# Side-chain swaps in a nanobody against a bacterial nucleotide hydrolase

The target is a bacterial protein annotated as a putative 2'-deoxynucleoside 5'-phosphate N-hydrolase 1.

Target sequence: MVYLIKVSAQWQSFIPFYYICTGDLYQSNMKKIYFAGSIRGGREDANLYKQIIEYIQRSHKVLTEHIGNRSLSTTSKGREADEKIYLQDTEWLRGCDLVIAECTSPSLGVGYELAYAERHHKPCFILYDKSRTHLSAMLTGNKYYHIFAYERPEEVFDILDKILGNTSTDALSNNHRQTT

The binder is a 125-residue nanobody (VHH), starting as: QVQLVETGGGLVQAGGSLRLSCAASGRLINLLLMAWFRQAPGTEREFVALITILDKTNYADSVKGRFVISRDNDKNMAYLQMNSLKSEDTAIYYCGASNFNPGGVRGSASDIDYWGQGTQVTVSS

The target site combines hydrophobic strand residues, including Leu98 and Phe125, with loops bearing Lys31, His121, Pro123 and Asn166, and a helix bearing Lys162 and Leu164. The nanobody meets it with three loops, CDR1, CDR2 and CDR3. Numbering is sequential along each chain and follows no antibody scheme.

All structures and outcomes here are computed predictions of binding, not measurements. Each mutant carries swaps in the nanobody and is compared with the parent sequence, the best design so far.

## Glutamate in place of Leu54, glutamine in place of Asn99

Leu54 in CDR2 rests against target Lys31, Leu98 and Leu164, while Asn99 in CDR3 grazes target His146. The modelled interface deteriorates sharply, and both swaps are dropped. No reliable pose emerges, but putting a charge against two leucines is a plausible cause, since burying it means stripping away its water.

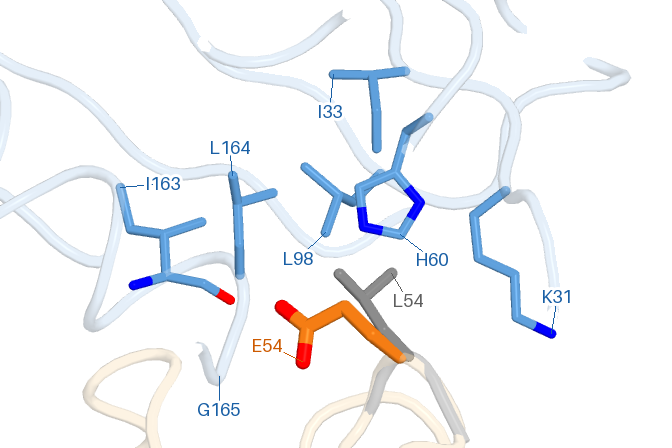
Glutamate in place of Leu54 on the parent's pose, near target Lys31, Leu98 and Leu164, with the old side chain gray, the new orange and target residues blue. Here and below, any dashes link polar atoms that lie close in one sampled model; the text follows the consensus of the predictions, so the two can differ.

## Aspartate in place of Asn99, glutamine in place of Gly104

In CDR3, Asn99 brushes target His146 and Gly104 has no lasting partner. This mutant ranks higher and becomes the parent sequence. The pose shifts, yet Asp99 still only brushes His146 and Gln104 stays free, so the contacts do not explain the gain.

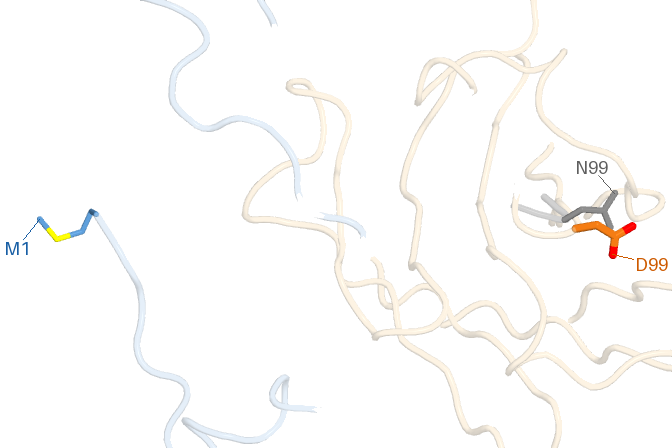
Aspartate in place of Asn99, with target Met1.

## Valine in place of Leu28, leucine in place of Phe100

Leu28 in CDR1 leans on target His121, and Phe100 in CDR3 lies against target Phe125, Lys162 and Ile163. The result is a large predicted loss, with no dependable pose. Both replacements are hydrophobic but smaller, suggesting that size or shape matters at one position at least.

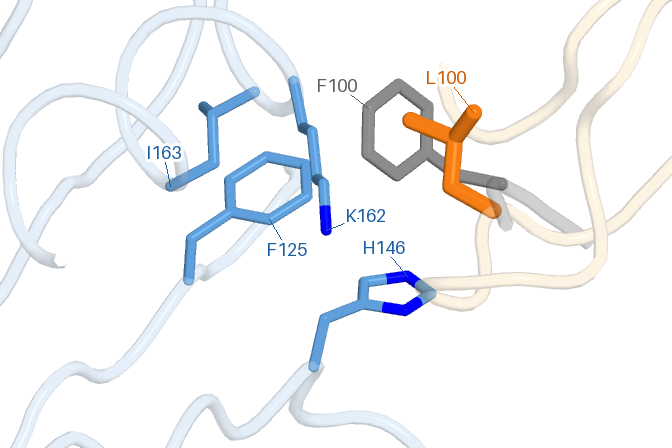
Leucine in place of Phe100 on the parent's pose, near target Phe125, Lys162 and Ile163.

## Glycine in place of Thr52, alanine in place of Gly107

Neither Thr52 in CDR2 nor Gly107 in CDR3 consistently touches the target. The modelled interface improves, and both swaps are carried forward. The new residues make no steady contact either. The effect may be indirect, since adding or removing glycine changes which shapes a loop can adopt.

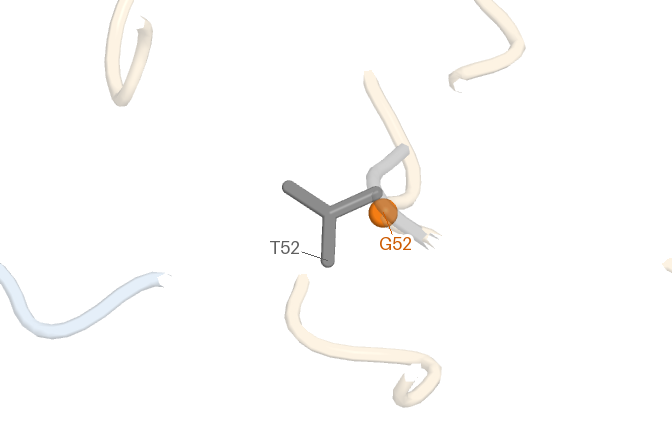
Glycine in place of Thr52, with no target residue close enough to draw.

## Proline in place of both Leu28 and Ala109

Leu28 contacts target His121, whereas Ala109 in CDR3 has no regular partner. The prediction is about level, so the parent sequence stays. Pro28 still meets His121, though the pose shifts and binder Lys56 loses its hydrogen bond to target Asn166. Both positions appear to tolerate proline's restricted backbone.

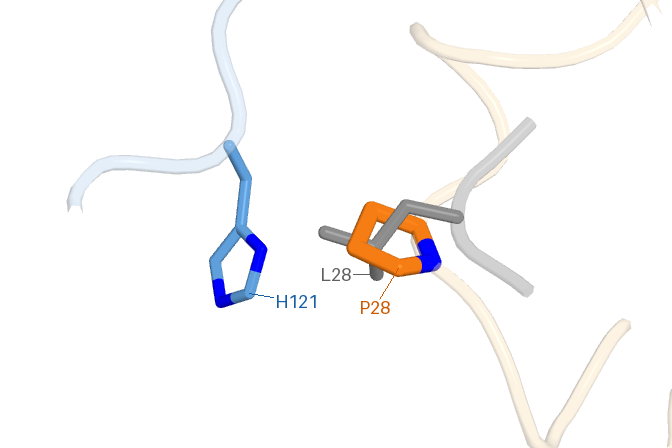
Proline in place of Leu28, beside target His121.

## Isoleucine in place of Leu31, asparagine in place of Asp55

Leu31 in CDR1 nestles against target Pro123 and Tyr144, and Asp55 in CDR2 forms a salt bridge with target Lys31. The mutant comes out far behind in the prediction and cannot be placed with confidence. Either conservative-looking swap could be responsible: isoleucine branches closer to the backbone, and asparagine lacks the charge for a salt bridge.

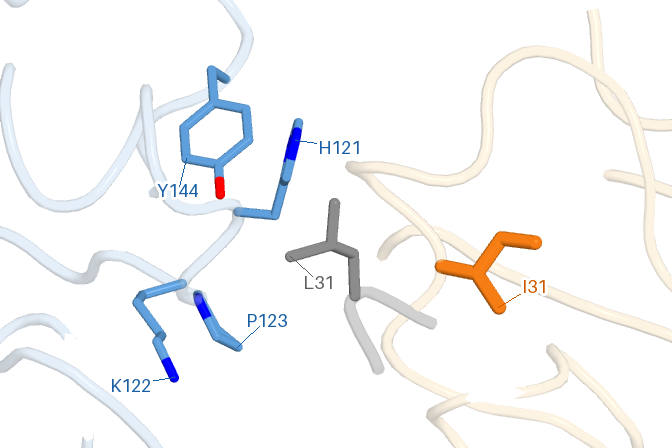
Isoleucine in place of Leu31 on the parent's pose, near target Pro123 and Tyr144.

## Glutamate in place of Asp55, asparagine in place of Phe100

Asp55 pairs with target Lys31, and Phe100 now sits against target Phe125 and Ile163. This pair ranks far lower, leaving no trustworthy pose. Glutamate keeps the negative charge, so trading an aromatic ring for a small polar amide seems the likelier cause, although the longer acid may also fit poorly.

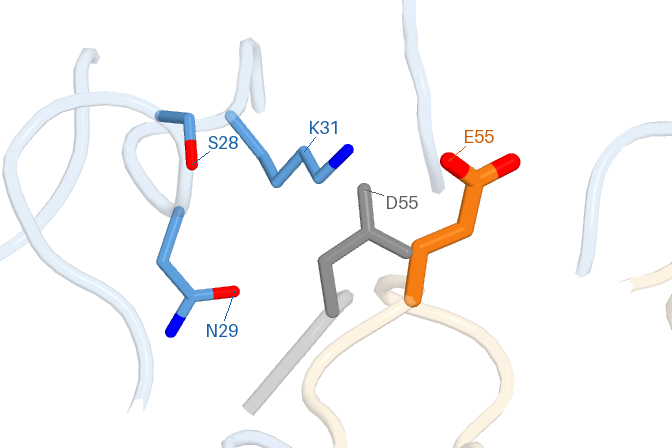
Glutamate in place of Asp55, near target Ser28, Asn29 and Lys31.

## Aspartate in place of Leu31, leucine in place of Phe100

Leu31 covers target Pro123 and Tyr144, while Phe100 covers target Phe125 and Ile163. The predicted loss is large. In a shifted pose, Asp31 keeps Pro123 and hydrogen-bonds to target His146, but Leu100 merely grazes target Phe148, and binder Ile53 leaves Pro123. A new hydrogen bond apparently cannot repay so much lost hydrophobic packing.

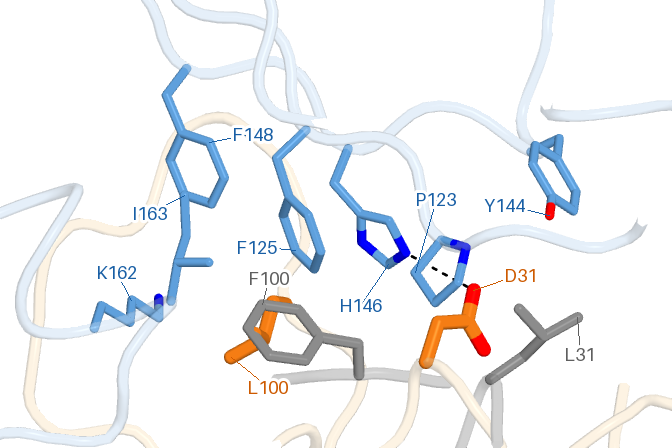
Aspartate in place of Leu31 and leucine in place of Phe100, with target Pro123, Phe125, His146 and Phe148.

## Glycine in place of Asp55, lysine in place of Pro102, methionine in place of Val105

Asp55 bridges to target Lys31. In CDR3, Pro102 rests on target Phe148 and Lys162, and Val105 skims target Gly165 and Thr167. The modelled interface deteriorates badly, and the pose becomes uncertain. Losing the salt bridge and bringing a positive charge near Lys162 could both contribute.

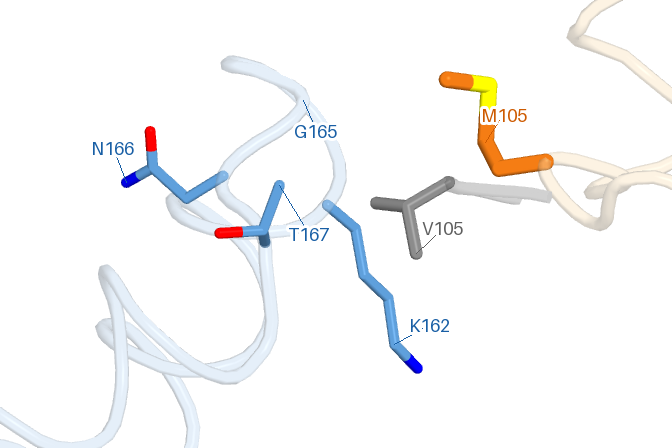
Methionine in place of Val105 on the parent's pose, near target Gly165 and Thr167.

## Serine in place of Leu28, tyrosine in place of Phe100

Leu28 touches target His121, and Phe100 touches target Phe125 and Ile163. The ranking is essentially unchanged, and the parent sequence is retained. Ser28 keeps the His121 contact, while Tyr100 hydrogen-bonds to the backbone of target Lys162. The pose shifts, breaking binder Lys56's bond to target Asn166. Tyrosine's ring may explain why this mutant fares better than those with leucine or asparagine there.

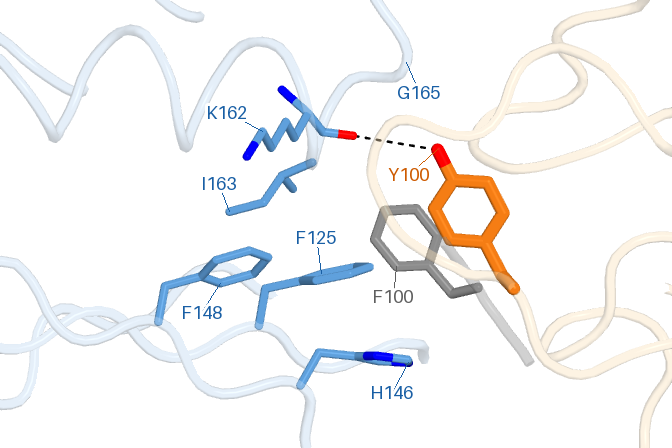
Tyrosine in place of Phe100, near target Phe125, Lys162 and Ile163.

## Leucine in place of Asn30, histidine in place of Pro102, valine in place of Gly103

Asn30 in CDR1 hydrogen-bonds to the backbone of target His121. Pro102 meets target Phe148 and Lys162, and Gly103 brushes that lysine. The mutant ranks lower.

Leu30 lies against target His121 and Pro123, His102 scarcely reaches Lys162, and Val103 has no steady partner. The shifted pose adds a hydrogen bond from binder Leu31's backbone to target His146, but costs Asp55's packing against target Lys31 and Lys56's bond to target Asn166. The losses across all three loops probably outweigh the additions.

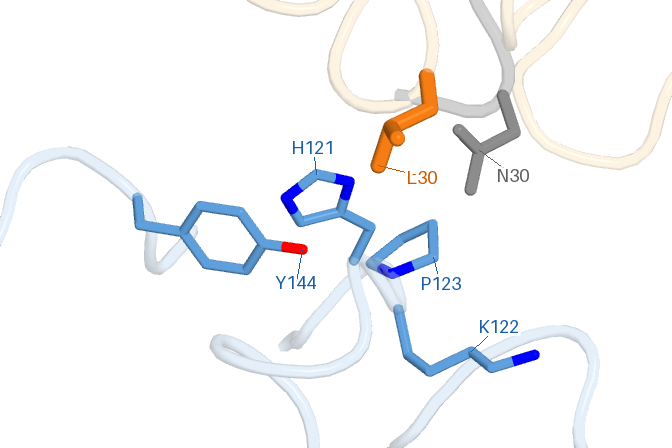
Leucine in place of Asn30, near target His121 and Pro123.

## Isoleucine in place of Leu31, threonine in place of Val105

Leu31 fits against target Pro123 and Tyr144, while Val105 only skims target Gly165 and Thr167. A large predicted loss follows, without a credible pose. Both mutants containing Ile31 fall far behind, which points to leucine's shape as important, though neither isolates the swap.

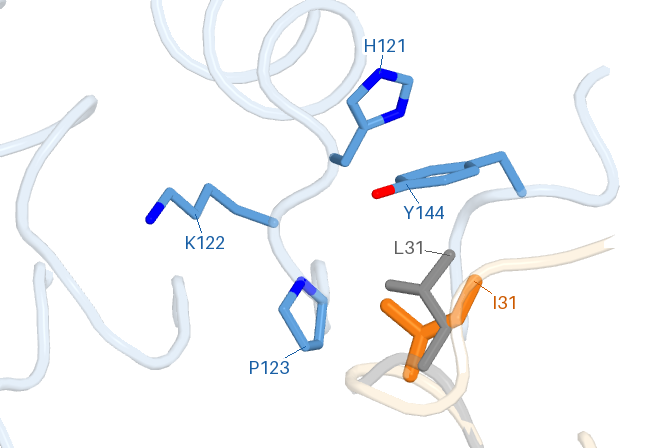
Isoleucine in place of Leu31 on the parent's pose, with target His121, Pro123 and Tyr144.

## Isoleucine in place of Leu28, leucine in place of Gly103

Leu28 abuts target His121, and Gly103 lightly touches target Lys162. In the prediction this mutant comes out far behind, with no settled placement. Since position 28 has tolerated proline and serine, suspicion falls on Leu103, which may distort the CDR3 loop.

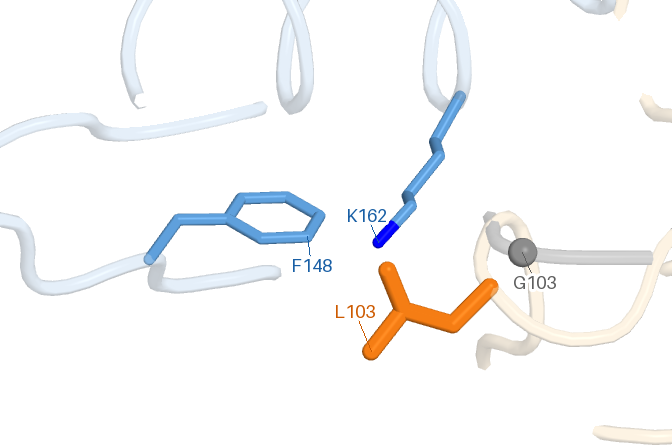
Leucine in place of Gly103, near target Phe148 and Lys162.

## Serine in place of Pro102, glutamate in place of Gly103

Pro102 lies on target Phe148 and Lys162, with Gly103 just reaching the latter. The modelled interface deteriorates. Ser102's backbone hydrogen-bonds to Lys162, but Glu103 finds no partner. As the pose shifts, binder Phe100 picks up Phe148 and Asp55 loses its packing against target Lys31. Again, removing the flexible glycine may be costly.

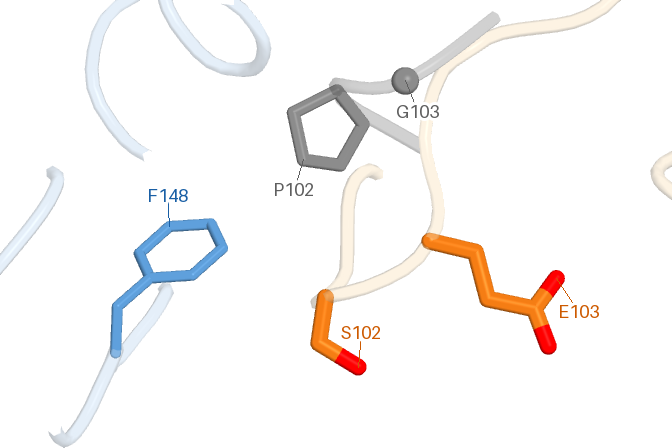
Serine in place of Pro102 and glutamate in place of Gly103, near target Phe148, with the parent laid onto the new pose.

## Tyrosine in place of Leu28, arginine in place of Lys56, glycine in place of Phe100

Leu28 contacts target His121, and Phe100 contacts target Phe125 and Ile163. Lys56 in CDR2 rests on target Gly165, hydrogen-bonds to Asn166 and forms a salt bridge with Asp170. The mutant ranks far lower and yields no reliable pose. Deleting the ring at position 100 is the likeliest cause, though the other swaps may contribute.

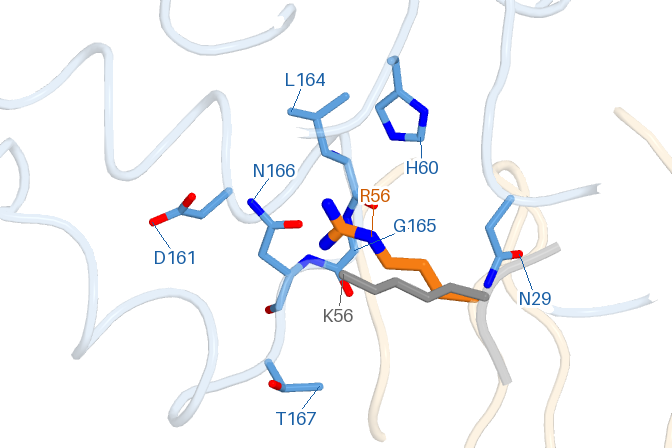
Arginine in place of Lys56 on the parent's pose, near target Gly165 and Asn166.

## Aspartate in place of Ser98, isoleucine in place of Pro102, glutamate in place of Asp111

Of these CDR3 residues, only Pro102 has steady partners, target Phe148 and Lys162. The outcome is a predicted gain, and all three swaps enter the parent sequence. The nanobody adopts a different pose, in which Asp98 grazes target Lys162, Ile102 grazes target Ile147 and Glu111 remains free. Such light contacts explain little, so the benefit may come from the overall repositioning.

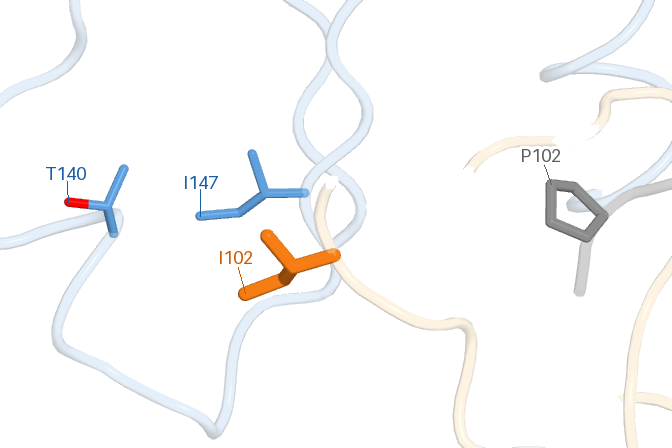
Isoleucine in place of Pro102, near target Thr140 and Ile147, with the parent laid onto the new pose.

## Glutamine in place of Arg27, aspartate in place of Ser110

Arg27 in CDR1 now hydrogen-bonds to the backbone of target Lys143, while Ser110 in CDR3 has no stable contact. The modelled interface deteriorates steeply. In a shifted pose, Gln27 hardly reaches Lys143 and Asp110 lies against target Arg177. Glutamine may be too short to keep the bond, or the new acid may draw CDR3 out of position.

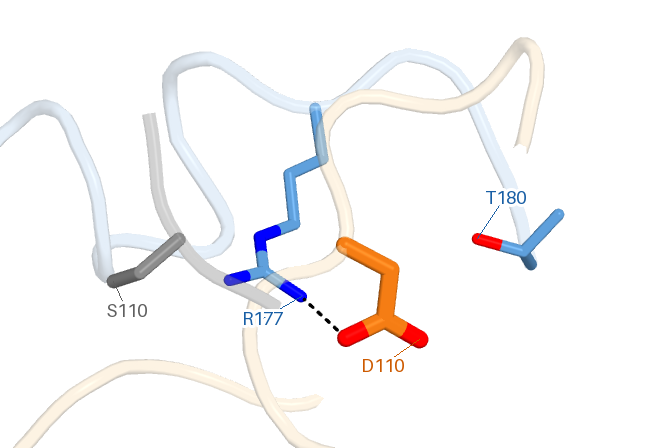
Aspartate in place of Ser110, near target Arg177 and Thr180, with the parent laid onto the new pose.

## Isoleucine in place of Leu54, alanine in place of Ser110

Leu54 now sits among target Lys31, Ile33, His60, Leu98 and Leu164, and Ser110 is unengaged. The mutant comes out behind in the prediction. Ile54 loses Ile33, and Ala110 brushes target Lys162, Thr167 and Ala171. The shifted pose also costs binder Lys56 its bond to target Gly165's backbone, and binder Asn58 its contact with target Leu172. Leucine's branching plausibly fits this pocket better.

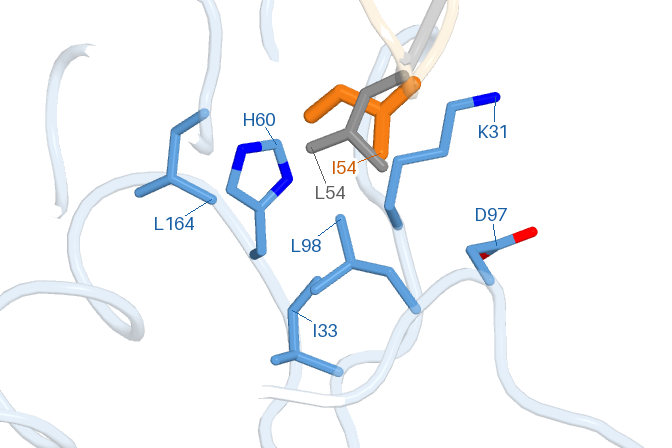
Isoleucine in place of Leu54, among target Ile33, His60, Leu98 and Leu164.

## The resulting design and what this target wants

The best design ranks far higher than the start. It carries glycine in place of Thr52, aspartate in place of both Ser98 and Asn99, isoleucine in place of Pro102, glutamine in place of Gly104, alanine in place of Gly107 and glutamate in place of Asp111.

Final sequence: QVQLVETGGGLVQAGGSLRLSCAASGRLINLLLMAWFRQAPGTEREFVALIGILDKTNYADSVKGRFVISRDNDKNMAYLQMNSLKSEDTAIYYCGADDFNIGQVRASASEIDYWGQGTQVTVSS

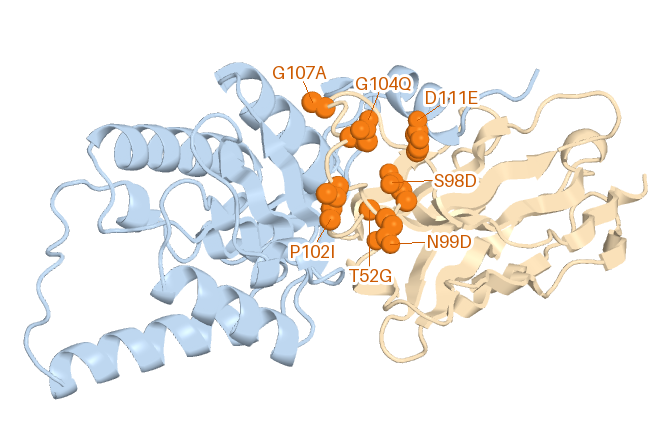
The final complex, with the target pale blue, the binder pale orange and side chains that differ from the start as orange spheres.

The predictions favor a hydrophobic anchor in each loop. In the confidently modelled final interface, Leu31 meets target Pro123 and Tyr144, Leu54 fills the pocket around target Leu98 and Leu164, and Phe100 lies against target Phe125, His146, Phe148 and Lys162. Binder Ile53 adds packing against target Pro123 and Phe125, while framework Phe47 and CDR2 Asn58 reach target Leu172.

Around these anchors, the predictions favor polar partners: Arg27 and Asn30 bonding to the target backbone, an acid at position 55 facing target Lys31, and Lys56 reaching target Gly165 and Asn166. The backbones of binder Leu31 and Asp99 also hydrogen-bond to target His146.

Because swaps always come in groups, lessons about single positions remain inferences. The predictions disfavor acids or isoleucine at positions 31 and 54, nonaromatic residues at 100, loss of the charge at 55, and larger residues at 103. They favor keeping the anchors and varying the surrounding CDR2 and CDR3 positions, mostly those with little direct contact.